# Reading a nanobody interface on an XRE-family helix-turn-helix domain

The surface this nanobody covers is a patch of helices and connecting loops, where threonines and exposed backbone lie among hydrophobic side chains and lysines. It belongs to a Bacteroidales DNA-binding transcriptional regulator with an XRE-family HTH domain.

Target sequence: MEFRIKEILKERGITALTLAKGIEMTQANLSNIMTGKTKPSLDTLEKIASALNVPITDLFERSKQNTITCPKCGTALEIKEKESYNVDEDPLTK

Starting nanobody: QVQLQESGGGLVQPGGSLRLSCAASGFTFDYSVDSWVRQAPGEGREWVSDINRDGTMKFYADSVKGRFTIARDNVKNTLYLLMDSLKSDDTAVYYCARQELLDPDNPFDYIEHWGQGTQVTVSS

In silico complex, binder last:
């Protein structure tokens, strides 16, 4: 899954250097997170979202528009085409 | 080509206030962030504050939080640093800088344009 960090930086007109300084992270570590080489913790994602002045949900690819709304939960959910729908629901394929 | 010119430095007593200005002239395509950076005698450069181009996001080093305020005036194309509660440790040459993106799709690919600096001296 790719985070919207690069898109938000572009929208807000800030560089990766500025974000890294604001969350006290090296540019190398931030680059690894943004390119998917490192999986960030929830705490790290909260720091990034706070520094960017966005809700943490905006860091996700699908939170900004027509996300699929579950009729039961009534909240926007990020649609992932991946295995989370197939693998976790079907014990036989585990 | 962008030129940055700082002004507003000077001698001030501890606890005092100063307002630095940085006038930008020329044109920077796709600039991203304006910065204040300072350098005390015999020391390396110390980052002070950043502000994005529309002024909606501001960042501060811990050493200046609560005392310094970064601002910009897009009509005058001018960057400001409002410094309150000044301490002797704030004595330095203060530089403004402007970061320009070389690739809008790569937030790590930028160059910096620097001003000449303005001296701030805090002494009793």

All structures and outcomes here come from computation, and none from experiment. Residues are numbered sequentially along each chain, without an antibody numbering scheme. Each step compares a variant with the reference, the best design so far.

## R53N

Would R53N make the complex more or less stable? About equally stable, by prediction. In CDR2, Arg53 only grazes target Gly13. Asn53 forms a backbone-to-backbone hydrogen bond with that glycine while binder Ser32 loses its own bond there, perhaps an even trade. The reference stays.

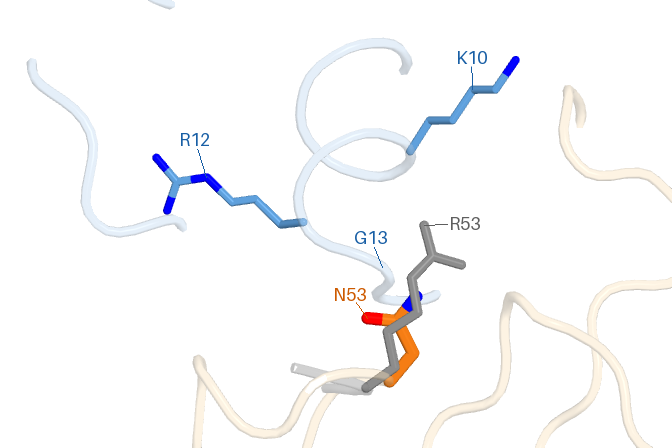
R53N near target Lys10, Arg12 and Gly13, with the old side chain gray, the new one orange and target residues blue. Here and below, any dashes link polar atoms that lie close in one sampled model; the discussion ignores those that don't recur across predictions.

## M57V+Y110L

Is M57V+Y110L predicted to bind more strongly? No, it appears to bind more weakly. Met57 in CDR2 rests against target Arg12 and Leu52, and Tyr110 in CDR3 against target Leu17. Smaller side chains may fall short, but the variant has no reliable pose to confirm this.

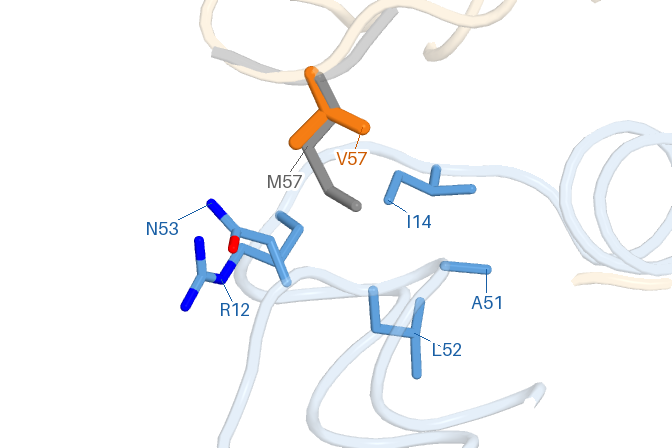
M57V beside target Arg12, Ile14 and Leu52.

## M57R

Does M57R do anything to predicted binding? Yes, it weakens it greatly. No dependable pose emerges, but replacing methionine plausibly costs hydrophobic contact with target Leu52 and brings a positive charge toward target Arg12.

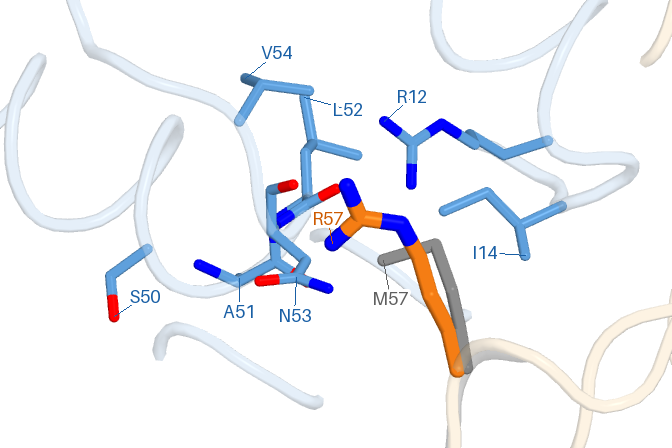
M57R laid onto the earlier pose, near target Arg12 and Leu52.

## Q99E

Does Q99E weaken the modelled interaction? No, it is essentially unaffected. Gln99 in CDR3 hydrogen-bonds to target Thr15. Glutamate keeps that bond, adds one to target Thr18 and forms a salt bridge with target Lys21. The cost of stripping water from a charge may cancel these gains, and Gln99 stays.

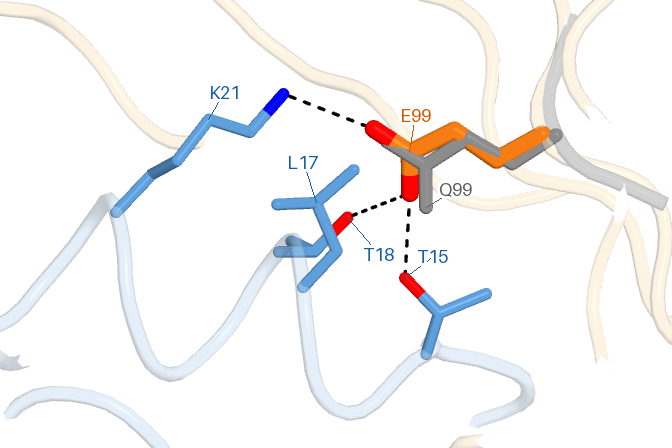
Q99E with target Thr15, Thr18 and Lys21, the old binder laid onto the new pose.

## V33I+Q99E

Does V33I+Q99E help or hurt? It hurts predicted binding badly, leaving the pose uncertain. Val33 in CDR1 lies against target Ile14. Since Q99E alone is neutral, the likely trouble is isoleucine's extra bulk, by itself or together with the glutamate.

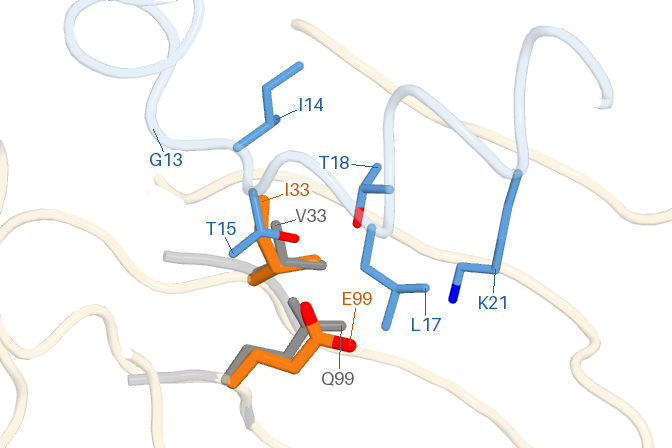
V33I+Q99E laid onto the earlier pose, near target Ile14, Thr15 and Thr18.

## F59W+Q99N

After F59W+Q99N, does predicted binding go down? Yes, a long way. Phe59 in CDR2 covers target Ile14 and Thr18. Tryptophan might crowd that patch and the shorter asparagine might miss target Thr15, but no trustworthy structure supports either idea.

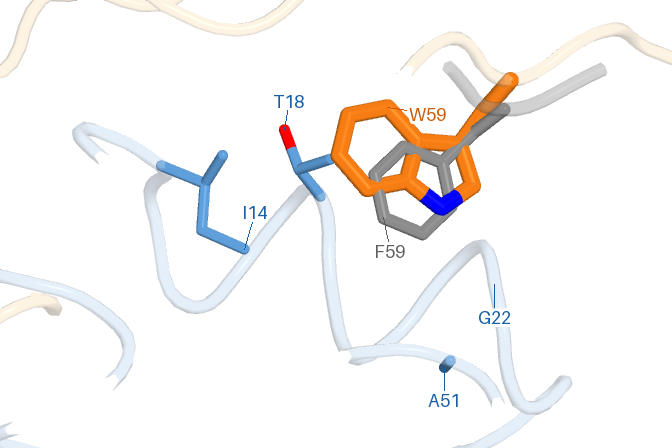
F59W beside target Ile14, Thr18, Gly22 and Ala51.

## S32F+M57Y

With S32F+M57Y, would the complex be more or less stable? Less stable, the prediction says. Aromatic rings replace binder Ser32, which bonds to target Gly13, and the flexible binder Met57. The variant cannot be placed reliably, and neither substitution can be singled out.

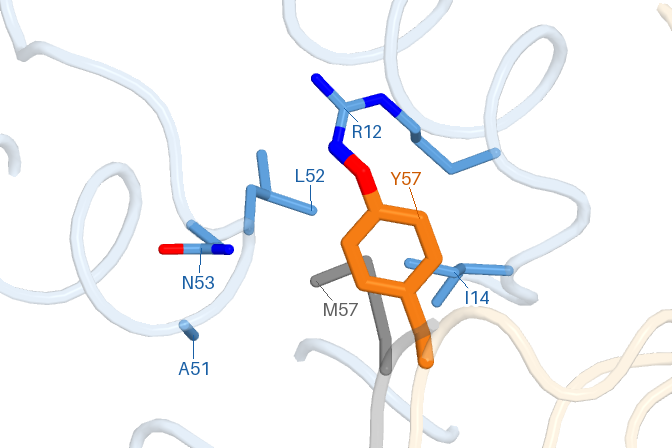
M57Y beside target Arg12, Leu52 and Asn53.

## F59Y+Q99H

Is F59Y+Q99H expected to bind more strongly? No, it appears weaker. The binder gains a hydroxyl on the ring facing target Ile14 and loses the glutamine that bonds to target Thr15. With the pose unresolved, the cause remains open.

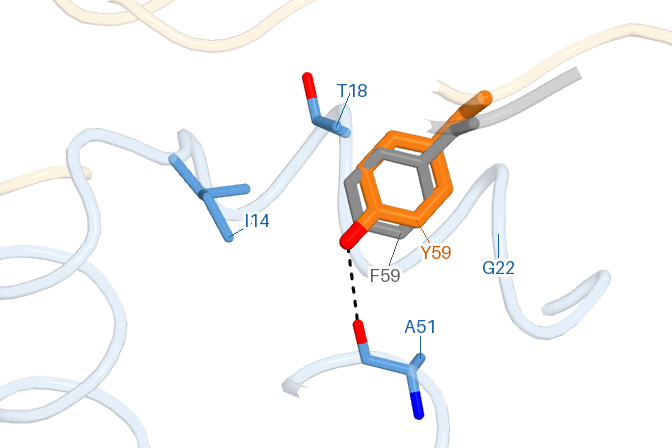
F59Y near target Ile14, Thr18 and Ala51.

## Q99H+F108S

Does Q99H+F108S change computed binding at all? Yes, it weakens it severely. Phe108 in CDR3 nestles among target Ala16, Gln27, Leu30, Ser31 and Met34. Serine probably cannot fill that space, although the pose is uncertain and histidine may share the blame.

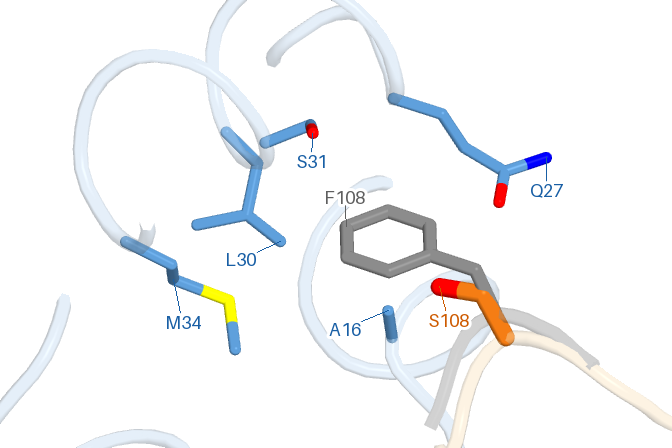
F108S laid onto the earlier pose, among target Ala16, Gln27, Leu30, Ser31 and Met34.

## S32Y

Does S32Y help or hurt? It helps predicted binding, and this variant replaces the starting design as the reference. Tyr32 gives up serine's hydrogen bond and merely brushes target Gly13, so its own contacts do not explain the gain. The effect may be indirect, since binder Val33 now reaches target Thr15 and binder Met57 reaches target Asn53.

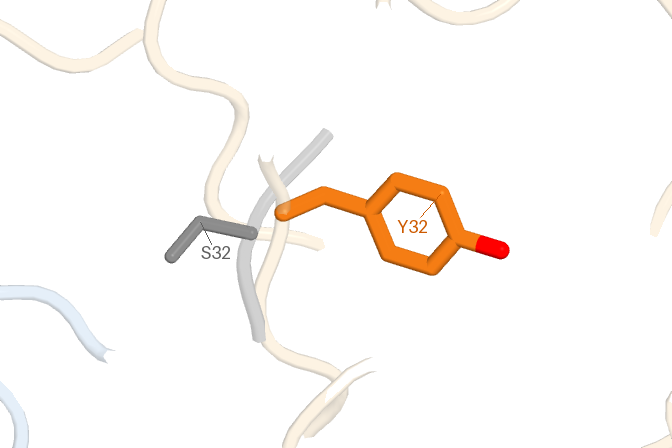
S32Y, the old binder laid onto the new pose, with no target residue close enough to draw.

## Y31F+L101I

Is Y31F+L101I expected to lower binding? No, it stays level, so neither substitution is kept. In CDR1, Phe31 loses tyrosine's faint contact with target Lys10. In CDR3, Ile101 leans on target Thr15 just as leucine does.

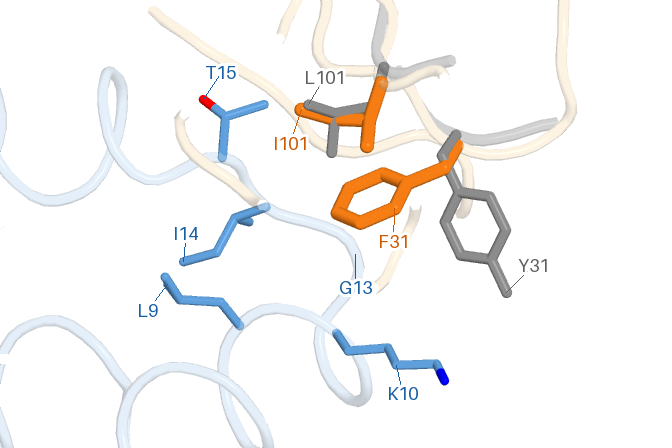
Y31F+L101I near target Lys10, Gly13 and Thr15.

## L101I+E112L

Does L101I+E112L weaken the modelled interaction? No, it tightens, and both substitutions join the reference. Binder Ile101 keeps the contact with target Thr15. In CDR3, Glu112 scarcely meets target Leu17, and Leu112 has no steady partner, so direct contacts explain little. The loop may settle differently, as binder Asp105 gains packing against target Lys10 and binder Tyr110 against target Thr15.

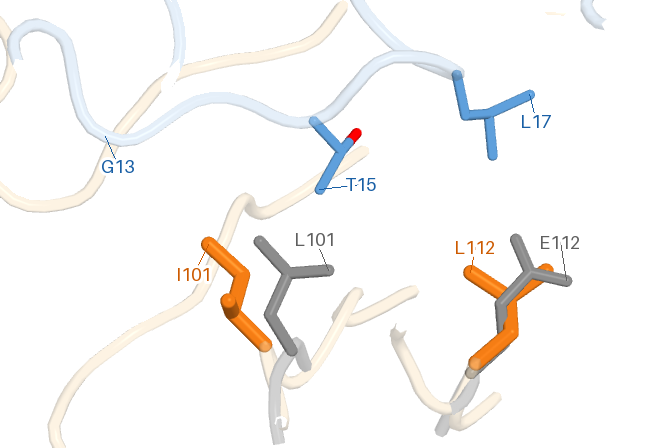
L101I+E112L near target Gly13, Thr15 and Leu17.

## V33N

Would V33N leave the complex more or less stable? Far less stable, as computed. Binder Asn33 trades valine's contact with target Ile14 for hydrogen bonds to target Thr15 and Thr18. Meanwhile binder Pro107 loses its backbone bond to target Ala16, suggesting that the new bonds come at the expense of fit elsewhere.

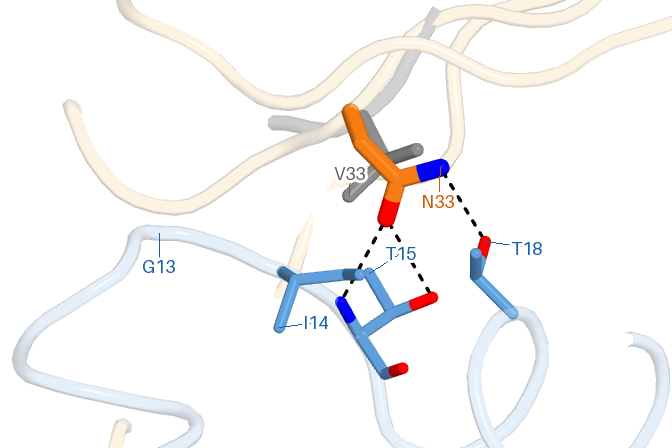
V33N with target Ile14, Thr15 and Thr18, the old binder laid onto the new pose.

## Y110L

Is Y110L predicted to bind more strongly? No, it appears comparable and is not kept. Leucine still touches target Leu17 but gives up tyrosine's contact with target Thr15 and bond to target Gln27. New bonds from binder Tyr31 to the backbone of target Leu9 and Lys10 may compensate.

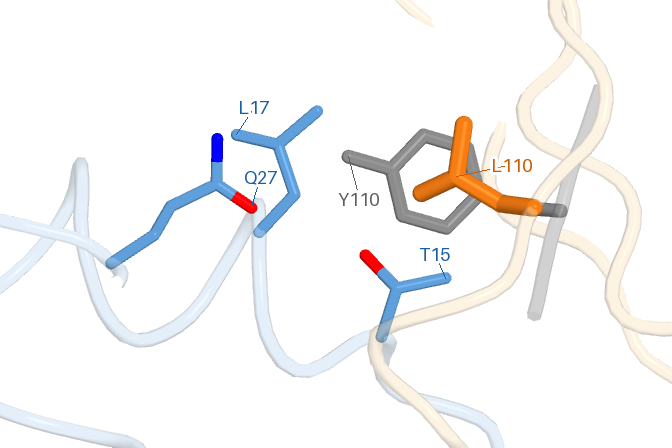
Y110L beside target Thr15, Leu17 and Gln27.

## V33S+F59Y

Does V33S+F59Y affect predicted binding? Yes, it weakens it sharply. Binder Ser33 bonds to target Thr15 and Thr18, and binder Tyr59 to the backbone of target Ala51. However, both positions let go of target Ile14, and binder Pro107 again loses its backbone bond. These losses may outweigh the gains.

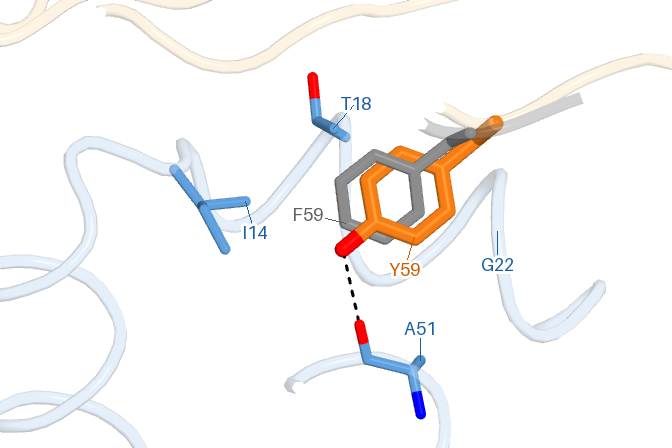
F59Y among target Ile14, Thr18, Gly22 and Ala51.

## Q99M

Does Q99M weaken the computed interaction? Yes, greatly. Methionine still touches target Thr15, but glutamine's hydrogen bonds to target Thr15 and Thr18 vanish. Because glutamate makes those bonds and is tolerated, this position seems to need a polar tip.

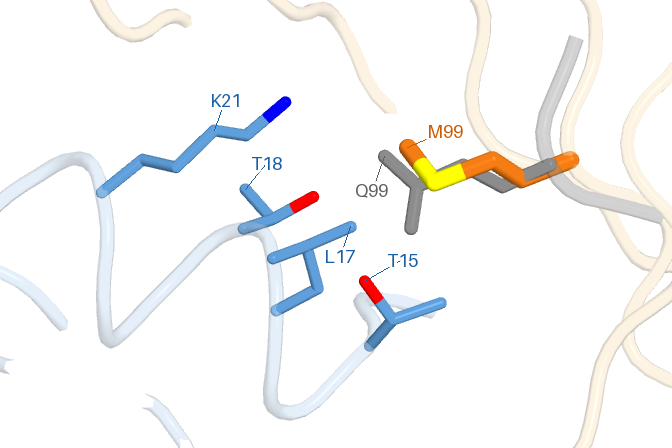
Q99M near target Thr15, Leu17 and Thr18.

## Y32S+V33N

Does Y32S+V33N help or hurt? It helps predicted binding and becomes the reference. Binder Ser32 has no lasting target contact. Binder Asn33, though, now retains valine's contact with target Ile14 while bonding to target Thr15, Thr18 and the Gly13 backbone.

This variant differs from the much poorer V33N variant only at binder position 32. Asparagine's value therefore depends on its neighbour, perhaps because serine leaves CDR1 room to settle.

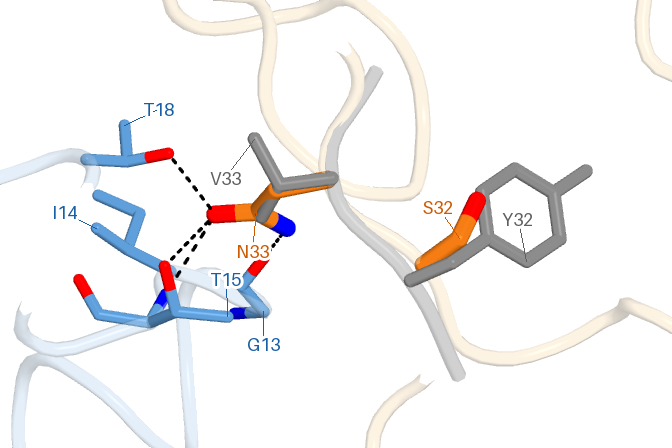
Y32S+V33N with target Gly13, Ile14, Thr15 and Thr18, the old binder laid onto the new pose.

## D50R

After D50R, does predicted binding fall? Yes, steeply, and the reference stands. Asp50 in CDR2 hydrogen-bonds to target Thr18 and, in the starting design, also pairs with target Lys21. The variant has no credible pose, but a long, positive arginine probably suits neither partner.

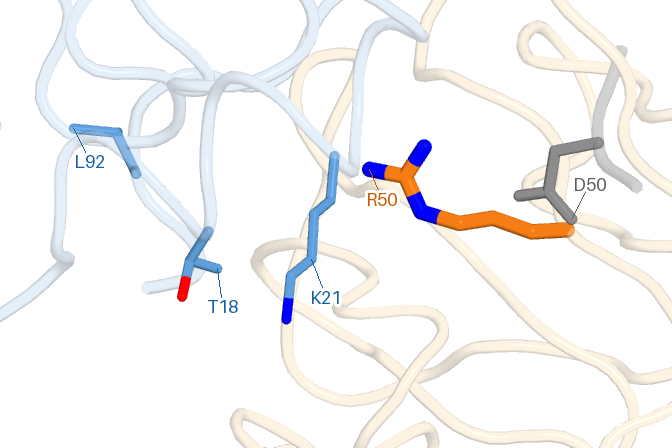
D50R near target Thr18, Lys21 and Leu92.

## What this target wants from a binder

The best design overall carries V33N+L101I+E112L, with binder position 32 back at serine, and is predicted to bind far better than the start.

Final sequence: QVQLQESGGGLVQPGGSLRLSCAASGFTFDYSNDSWVRQAPGEGREWVSDINRDGTMKFYADSVKGRFTIARDNVKNTLYLLMDSLKSDDTAVYYCARQEILDPDNPFDYILHWGQGTQVTVSS

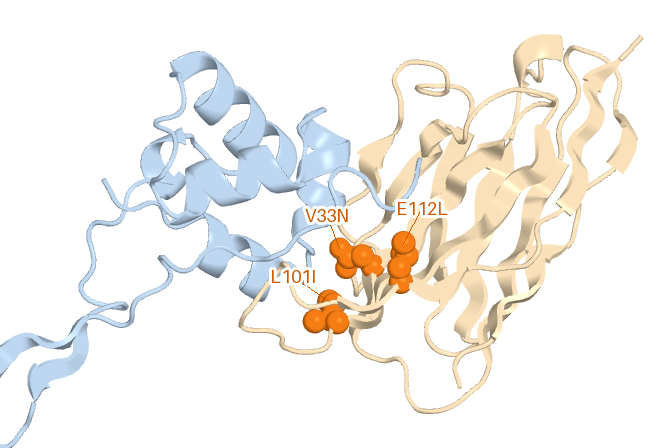
The whole final complex, target pale blue and binder pale orange, with side chains that differ from the start as orange spheres.

The predictions favor polar partners for target Thr15 and Thr18: binder Asp50, Gln99 (glutamate is tolerated) and Asn33, provided Ser32 sits beside it.

Around that centre, the favored design relies on hydrophobic contact. Binder Met57 covers target Ile14 and Leu52, binder Phe59 covers target Thr18 and Ala51, and binder Pro107 and Phe108 flank target Ala16. Binder position 110 can meet target Leu17 with tyrosine or leucine. Binder Ile101 and Leu112 help as a pair, and in the final model the latter reaches target Pro91 and Leu92.

The predictions disfavor arginine at binder positions 50 and 57, methionine at 99, and Asn33 next to Tyr32. Extra hydrogen bonds appear worthwhile only when the surrounding packing and backbone contacts survive.